Designing a minibinder against Sll1068

A phenylalanine, offering a broad aromatic face from one helix, marks this site on Sll1068, a protein from Cyanobacteriota. Every structure and outcome here is computed, so treat the effects as plausible but untested.

Target, possibly one domain of the protein: MASTVNRLFLAILTIASFSLSGGYGYVPVPMAIAADVPELTAKVPNYLDKIQFPLGVIDVYGLMGPEDGKRSQGYEFCVVPEKKSEVLAIDPSLTFSSSPGRIGCPQEQLLCLGDTQQPNWQAILFALARLSYIEKILPHWGE

Starting binder, 64 residues: NKEQLKENIAILYELIEAQADRLEGLIAAGDQSPEAVRTRKINQAIGIFLLKSLAETKEALANQ

In silico complex, binder last:
């Protein structure tokens, strides 16, 4: 019976092979793994550094902490008002404020407040972090 | 050793990027069948495992 770790390794290998259209033998599918190696070393994703709270402690439901006291992780970032619609389309959990927040948004920018307790929270955070105009995403604790 | 930890970090970044790209594609496909919902959850669980591994590996490197 495969363990959870073995299932995750198989899924990781499947994702890599599928994403790369990998092949061997006589299929002239590009050696996508080999073709990607130089690109991957040049594409270290710095967007992960913008997210300034631990992600590996948050479960698939967006919750963290002990079983009897799980909580979500709130987060904040700043955008100019013209970008409000774009970020809201990416992250439906966002609320907006003219307050500078603990992050210290400039006066002409909106404070955006989001929360990890939502479907697809990882994809949402990564999409936000990839936006060139978002410099950092800080933890936000309610109150 | 430090060199091995640095290589593992680079591999984890590559795996996280591939996993995130796959998840994005699954979401964009918009399939709402129970099988598709489960596939997205599995992919997200893989991403969380990779992020935990990355954090642990970075901590190990910092302690060298």
């Amino acid at each position: 019976m495969a363990s959870t770790v073995n299932r995750l390794f198989l899924a990781i290998l499947t994702i890599a092979s599928f994403s790369l259209s990998g092949g061997y033998g006589y299929v002239p599918v590009p050696m996508a793994i080999a073709a990607d190696v130089p690109e991957l070393t040049a594409k270290v994703p710095n967007y992960l550094d913008k997210i300034q709270f631990p992600l590996g402690v948050i479960d698939v439901y967006g919750l963290m902490g002990p079983e009897d006291g799980k909580r979500s992780q709130g987060y904040e970032f700043c955008v100019v008002p013209e970008k409000k619609s774009e970020v809201l389309a990416i992250d439906p959990s966002l609320t907006f404020s003219s307050s500078p927040g603990r992050i210290g948004c400039p006066q002409e920018q909106l404070l955006c407040l989001g929360d990890t307790q939502q479907p697809n929270w990882q994809a949402i955070l990564f999409a936000l972090a990839r936006l060139s105009y978002i410099e950092k995403i800080l933890p936000h604790w309610g109150e | 050793n430090k060199e091995q930890l640095k290589e593992n970090i680079a591999i984890l970044y590559e795996l996280i990027e591939a996993q995130a790209d796959r998840l994005e594609g699954l979401i964009a496909a918009g399939d709402q069948s129970p099988e598709a919902v489960r596939t997205r959850k599995i992919n997200q669980a893989i991403g969380i495992f990779l992020l935990k591994s990355l954090a642990e590996t970075k901590e190990a490197l910092a302690n060298q």

Two binder helices meet the site. The first lies against target Phe126, Tyr47 and Arg130, and the second reaches the target loop from Leu55 to Tyr61. Each variant changes the incumbent, the best binder so far, and is compared with it. Changes come in groups, so explanations are inferences.

Problem: What is the expected effect of p.Ala20Ser/p.Arg22Ile/p.Leu26Phe on binding?

Solution: It is expected to enhance binding, and becomes the incumbent. In the first helix, binder Ser20 keeps alanine's contact with target Phe126, and its small hydroxyl adds a hydrogen bond to target Arg130. Binder Ile22 makes no lasting contact, and Phe26 only grazes target Asn120.

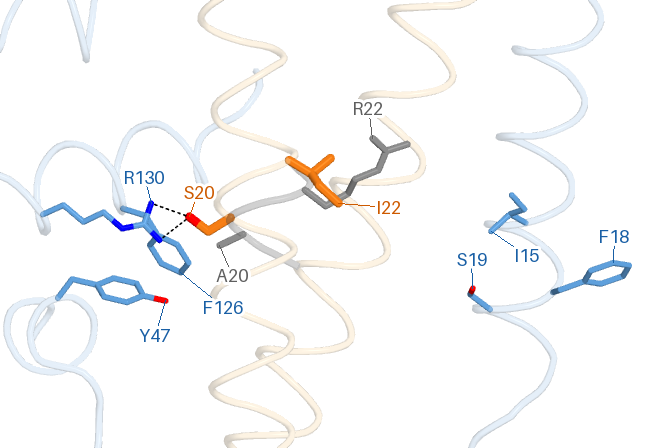
Changes p.Ala20Ser/p.Arg22Ile near target Ser19, Phe126 and Arg130, with old side chains gray, new ones orange and target residues blue. In every panel, a dashed line is a polar contact in that particular model; only those that persist from model to model count as bonds in the text.

Problem: Does binding get worse or better with p.Ala10Glu/p.Glu17Asp/p.Ser20Ala/p.Leu23Met?

Solution: Worse, the prediction says, so the incumbent stays. Binder Asp17 bonds to target Tyr47 and Arg130, and Met23 reaches target Phe126. However, binder Ala20 cannot hydrogen-bond through its side chain, and Glu10 gives up alanine's packing against target Leu40 and Thr41.

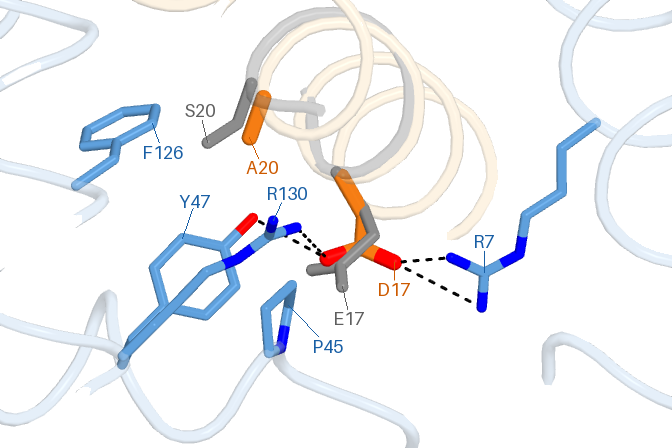
Changes p.Glu17Asp/p.Ser20Ala near target Tyr47, Phe126 and Arg130, with the old binder overlaid on the new pose.

Problem: Does p.Tyr13Lys/p.Glu17Asp/p.Ile27Leu hold the target more tightly?

Solution: Seemingly yes, as modelled, and all three carry forward. Binder Lys13 retains tyrosine's packing against target Val44, Pro45 and Leu48 while adding a salt bridge to Asp49. Binder Asp17 bonds to target Tyr47 and Arg130, which the longer glutamate only brushed. Binder Leu27 adds contact with target Asn120.

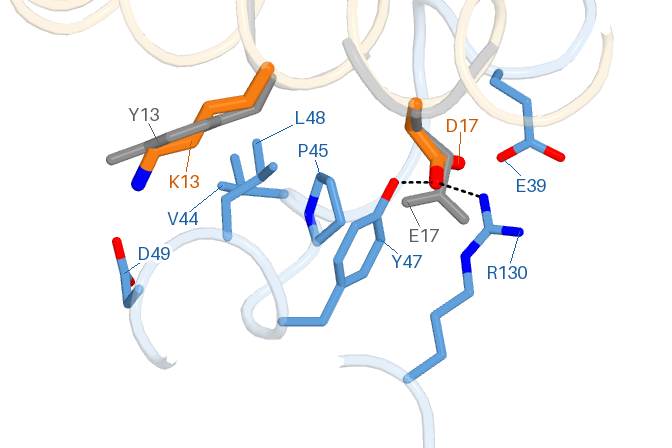
Changes p.Tyr13Lys/p.Glu17Asp near target Tyr47, Asp49 and Arg130, with the old binder overlaid on the new pose.

Problem: What should we expect from p.Lys41Arg/p.Gly47Val/p.Ile48Gln?

Solution: Stronger predicted binding, and a new incumbent. In the second helix, binder Arg41 settles against target Tyr61, and Val47 supplies a side chain to meet target Gln122 and Phe126. Binder Gln48 trades isoleucine's nonpolar packing for hydrogen bonds to the backbone of target Gly56 and Ile58. An amide suits a loop's exposed backbone.

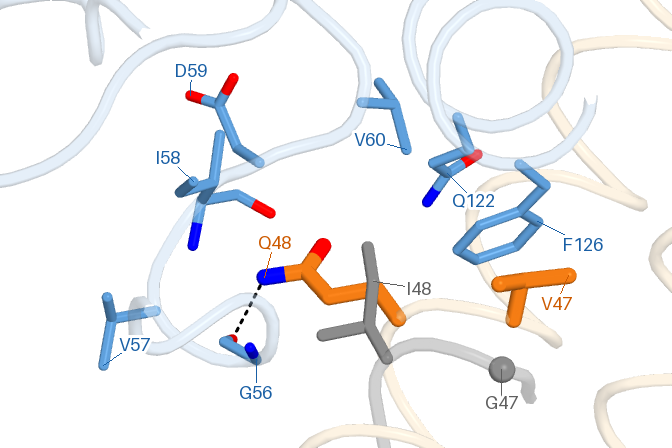
Changes p.Ile48Gln/p.Gly47Val near target Gly56, Ile58, Gln122 and Phe126.

Problem: Is binding worse or better with p.Ala10Arg/p.Glu14Met/p.Glu24Trp/p.Arg40Ile?

Solution: Far worse, by prediction, and the incumbent stands. Binder Trp24 finds nonpolar contacts, including target Ile124, but forfeits glutamate's salt bridge to target Arg130. Binder Ile40 loosens arginine's contact with target Asn120. Binder Arg10 meets target Val44, while Met14 remains marginal.

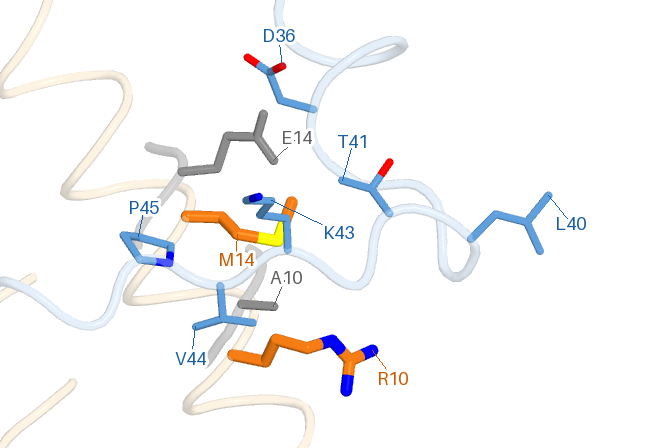
Changes p.Glu14Met/p.Ala10Arg near target Lys43, Val44 and Pro45.

Problem: Does p.Gln4Asp/p.Leu12Val/p.Glu14Arg/p.Glu24Asp grip more tightly?

Solution: Seemingly so in the model, and it becomes the incumbent. Where glutamate hardly reached, binder Arg14 lies along target Leu40 and Val44 and hydrogen-bonds to the Ala42 backbone. Binder Asp24 preserves the salt bridge to target Arg130, although binder Asp17 and Asp21 lose theirs. Binder positions 4 and 12 stay off the interface.

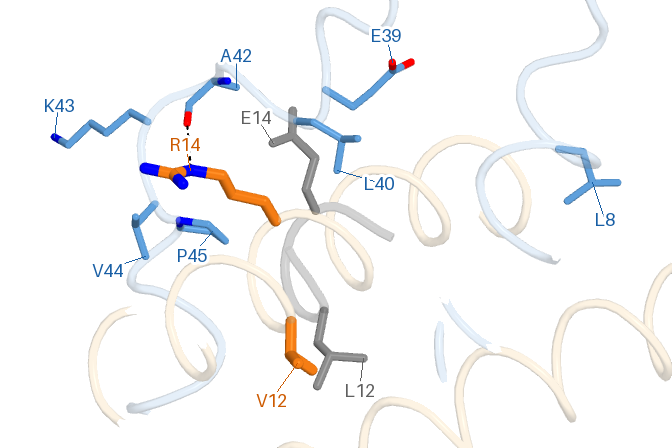
Changes p.Glu14Arg/p.Leu12Val near target Leu40, Ala42 and Val44.

Problem: What is the expected effect of p.Ala10Leu/p.Phe26Met/p.Gln48Glu?

Solution: Binding is expected to diminish greatly, so none is kept. No reliable pose emerges, leaving no new contacts to inspect. Binder Glu48 is one suspect, since glutamate cannot donate hydrogen bonds to the target's backbone carbonyls as glutamine can.

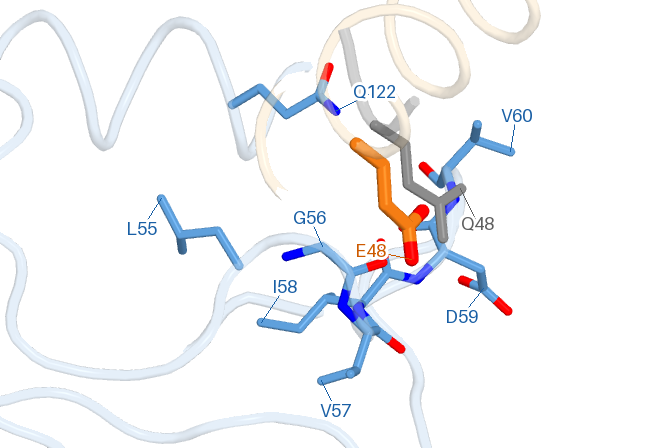
Change p.Gln48Glu near target Gly56 and Ile58, with the variant laid onto the earlier pose.

Problem: Does binding worsen or improve with p.Ala10Leu/p.Asn43Arg/p.Val47Leu/p.Phe49Tyr?

Solution: It most likely worsens greatly, by computation, and the incumbent remains. Binder Leu10 and Leu47 keep their predecessors' partners, Arg43 finds none, and Tyr49 gains target Leu13. The pose moves, and binder Arg41 leaves target Tyr61. Added bulk may disturb the fit.

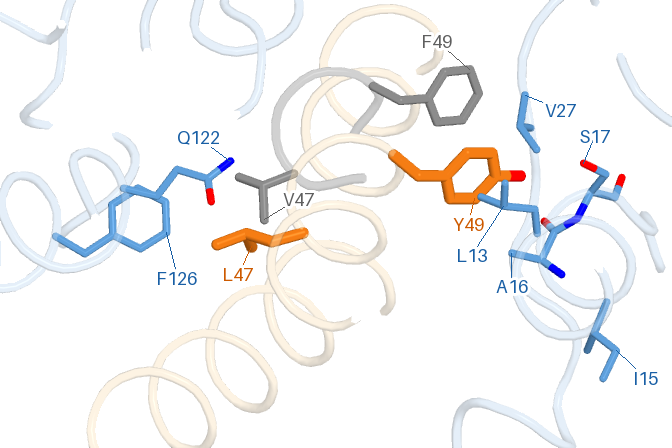
Changes p.Phe49Tyr/p.Val47Leu near target Leu13, Gln122 and Phe126.

Problem: Does p.Phe26His/p.Arg41Ile/p.Phe49Gln hold on more tightly?

Solution: Seemingly not; its predicted grip loosens greatly, and it is dropped. Binder Arg41 lay against target Val60 and Tyr61, whereas the shorter, branched isoleucine only skims Val60. Binder His26 and Gln49 make no steady contact, so any cost of losing the phenylalanines may be indirect.

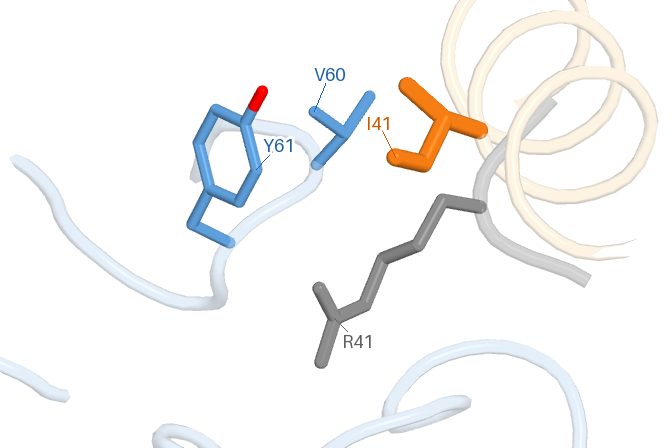
Change p.Arg41Ile near target Val60 and Tyr61.

Problem: What should p.Ser20Asp/p.Asn43Met/p.Lys52His do to binding?

Solution: It is expected to diminish binding sharply, leaving the incumbent in place. Binder Asp20 forms a salt bridge with target Arg130 but loses serine's hydrogen bond to target Tyr47, and a charge beside target Phe126 may be costly to bury. Binder His52 weakens lysine's contact with target Gly56, while Met43 remains unengaged.

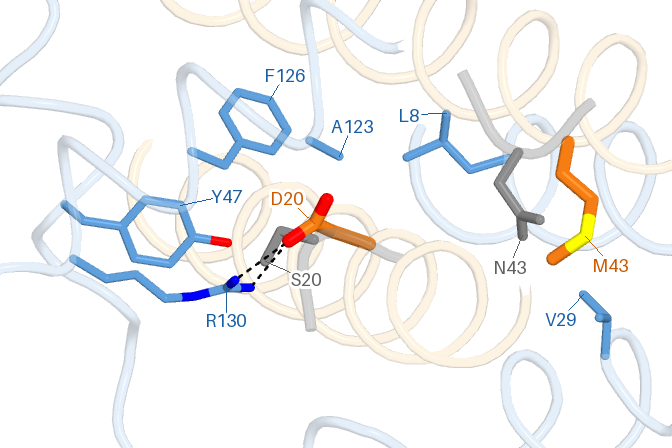
Changes p.Ser20Asp/p.Asn43Met, with target Tyr47, Phe126 and Arg130.

Problem: Is binding worse or better with p.Asp17Ala/p.Phe26Ser/p.Leu50Met?

Solution: Much worse, as predicted, so the incumbent stays. Binder Ala17 still touches target Pro45 and Tyr47 but lacks the carboxylate that accepted the tyrosine's hydrogen bond. Binder Ser26 loses a faint contact with target Asn120, and Met50 gains target Ile12.

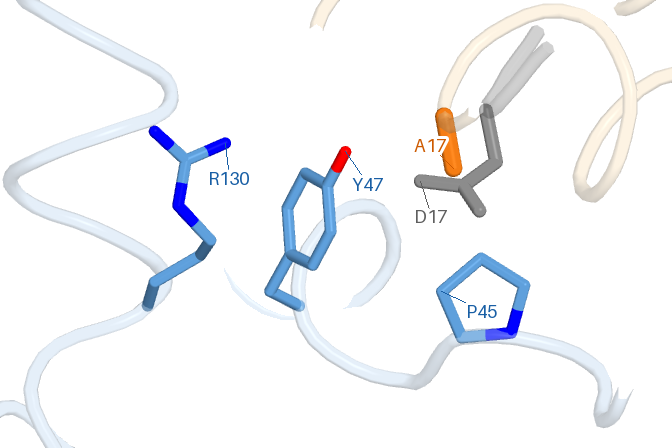
Change p.Asp17Ala near target Pro45, Tyr47 and Arg130.

Problem: Does p.Leu15Asn/p.Phe49Tyr/p.Lys52Asn tighten the hold?

Solution: Seemingly not; the predicted hold is far weaker, and the variant is discarded. Its placement on the target is uncertain. Of the replaced binder residues, only Lys52 had firm contact, with target Gly56. Asparagine favors helices less than leucine or lysine, which may matter, but contacts cannot settle the cause.

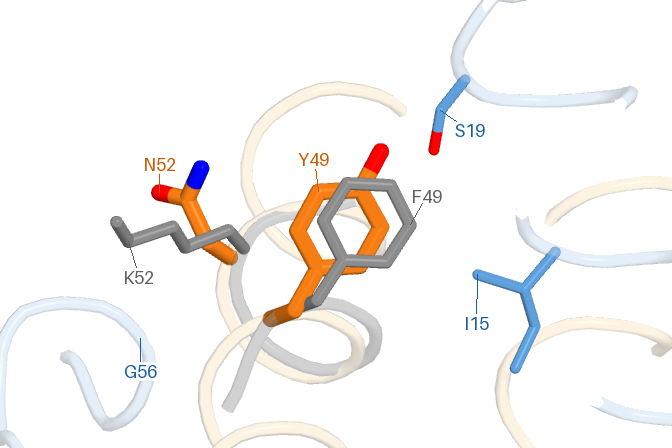
Changes p.Phe49Tyr/p.Lys52Asn near target Ile15, Ser19 and Gly56, with the variant laid onto the earlier pose.

Problem: What is the expected effect of p.Ala10Trp/p.Ala18Val/p.Gln48Asn?

Solution: A large fall in predicted binding, so nothing carries forward. Binder Asn48 keeps the amide but, one carbon shorter, loses the bonds to the backbone of target Gly56 and Ile58. Binder Val18 loses alanine's contact with target Glu39, and bulky Trp10 merely keeps target Val44.

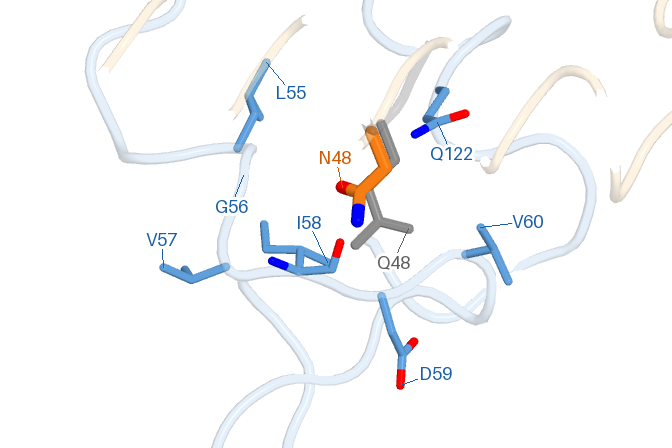
Change p.Gln48Asn near target Gly56, Ile58 and Gln122.

Problem: Does binding get worse or better with p.Arg40Gln/p.Arg41Ala/p.Ala45Ile?

Solution: Worse, on the model's evidence, and the incumbent holds. Binder Gln40 gains a hydrogen bond to target Asn120, but Ala41 is too short to reach target Val60 and Tyr61. Binder Ile45, like alanine, only brushes target Val60.

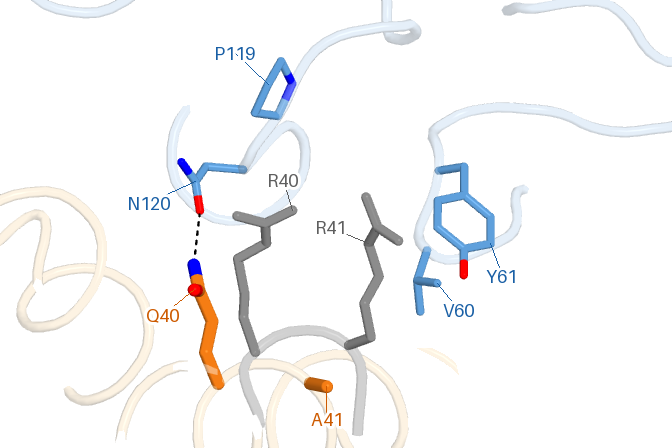
Changes p.Arg40Gln/p.Arg41Ala near target Val60, Tyr61 and Asn120.

Problem: Does p.Leu27Val/p.Gln48Arg/p.Leu51Met hold the target more firmly?

Solution: Seemingly not; its modelled grip slackens greatly, and it is set aside. The complex has no trustworthy arrangement. Binder Arg48 may be too long for glutamine's place at the target loop. The other changes disturb the binder's Leu27, against target Ala123 and Ile124, and Leu51, against target Leu55 and Phe126.

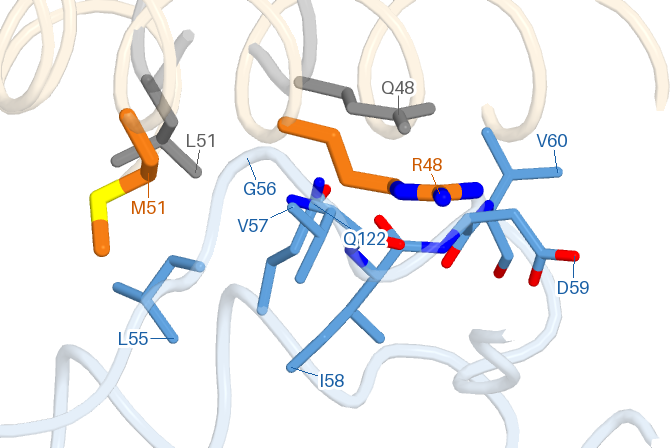
Changes p.Gln48Arg/p.Leu51Met near target Leu55, Gly56 and Ile58, with the variant laid onto the earlier pose.

Problem: What can we expect of p.Ile16Leu/p.Arg41Met/p.Leu50Phe?

Solution: It is expected to diminish binding, so the incumbent stays. Binder Leu16 keeps target Leu48 but loses isoleucine's contact with Phe126. Binder Met41 preserves packing against target Val60 and Tyr61, and Phe50 gains target Leu13. The lost contact with target Phe126 or arginine's missing charge could be responsible.

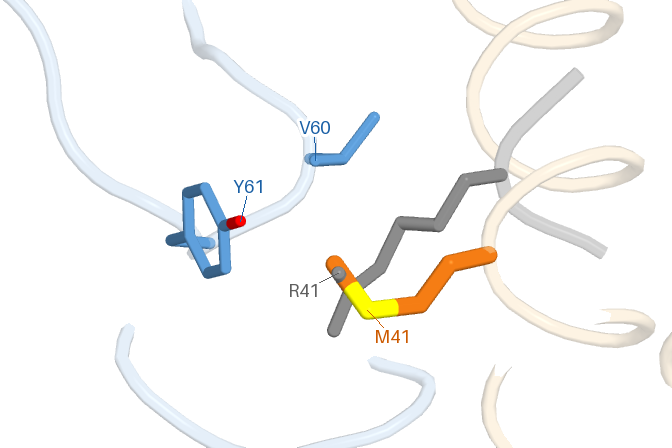
Change p.Arg41Met near target Val60 and Tyr61.

The best design is the incumbent established by p.Gln4Asp/p.Leu12Val/p.Glu14Arg/p.Glu24Asp. It has a confidently modelled interface and is predicted to bind far better than the start.

Final binder: NKEDLKENIAIVKRLIDAQSDILDGFLAAGDQSPEAVRTRRINQAIVQFLLKSLAETKEALANQ

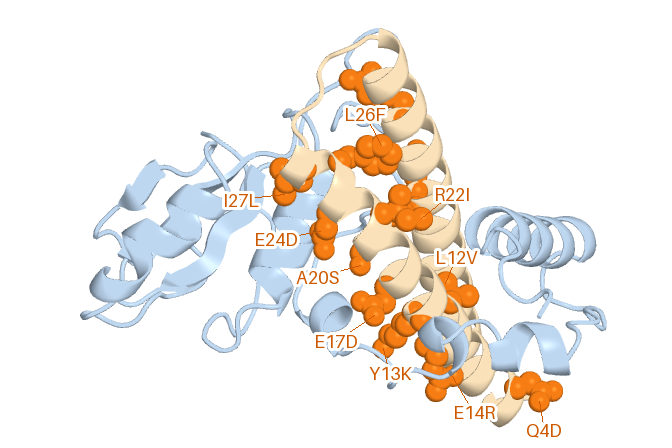
The final complex, with the target pale blue, the binder pale orange and side chains that differ from the start as orange spheres.

The predictions favor nonpolar binder residues around target Phe126, namely Ile16, Val47 and Leu51, with Leu27 against target Ala123 and Ile124. Target Tyr47 and Arg130 suit short polar partners: binder Asp17 for the tyrosine, Asp24 for the arginine and Ser20 for both. Long, positive side chains suit binder positions 13, 14 and 41, where they pack along the target and, at 13 and 14, also bond to target Asp49 and the Ala42 backbone. At binder position 48, the predictions favor glutamine's length and amide for the backbone of target Gly56 and Ile58.

They disfavor variants that replace binder Gln48, Arg41 or Phe26, enlarge Ala10, or remove the acid at 17 or 24, although none of these changes is tested alone. Extra salt bridges to target Arg130 appear in several variants with weaker predicted binding, so a new bond is worth judging against the fit that is lost with it.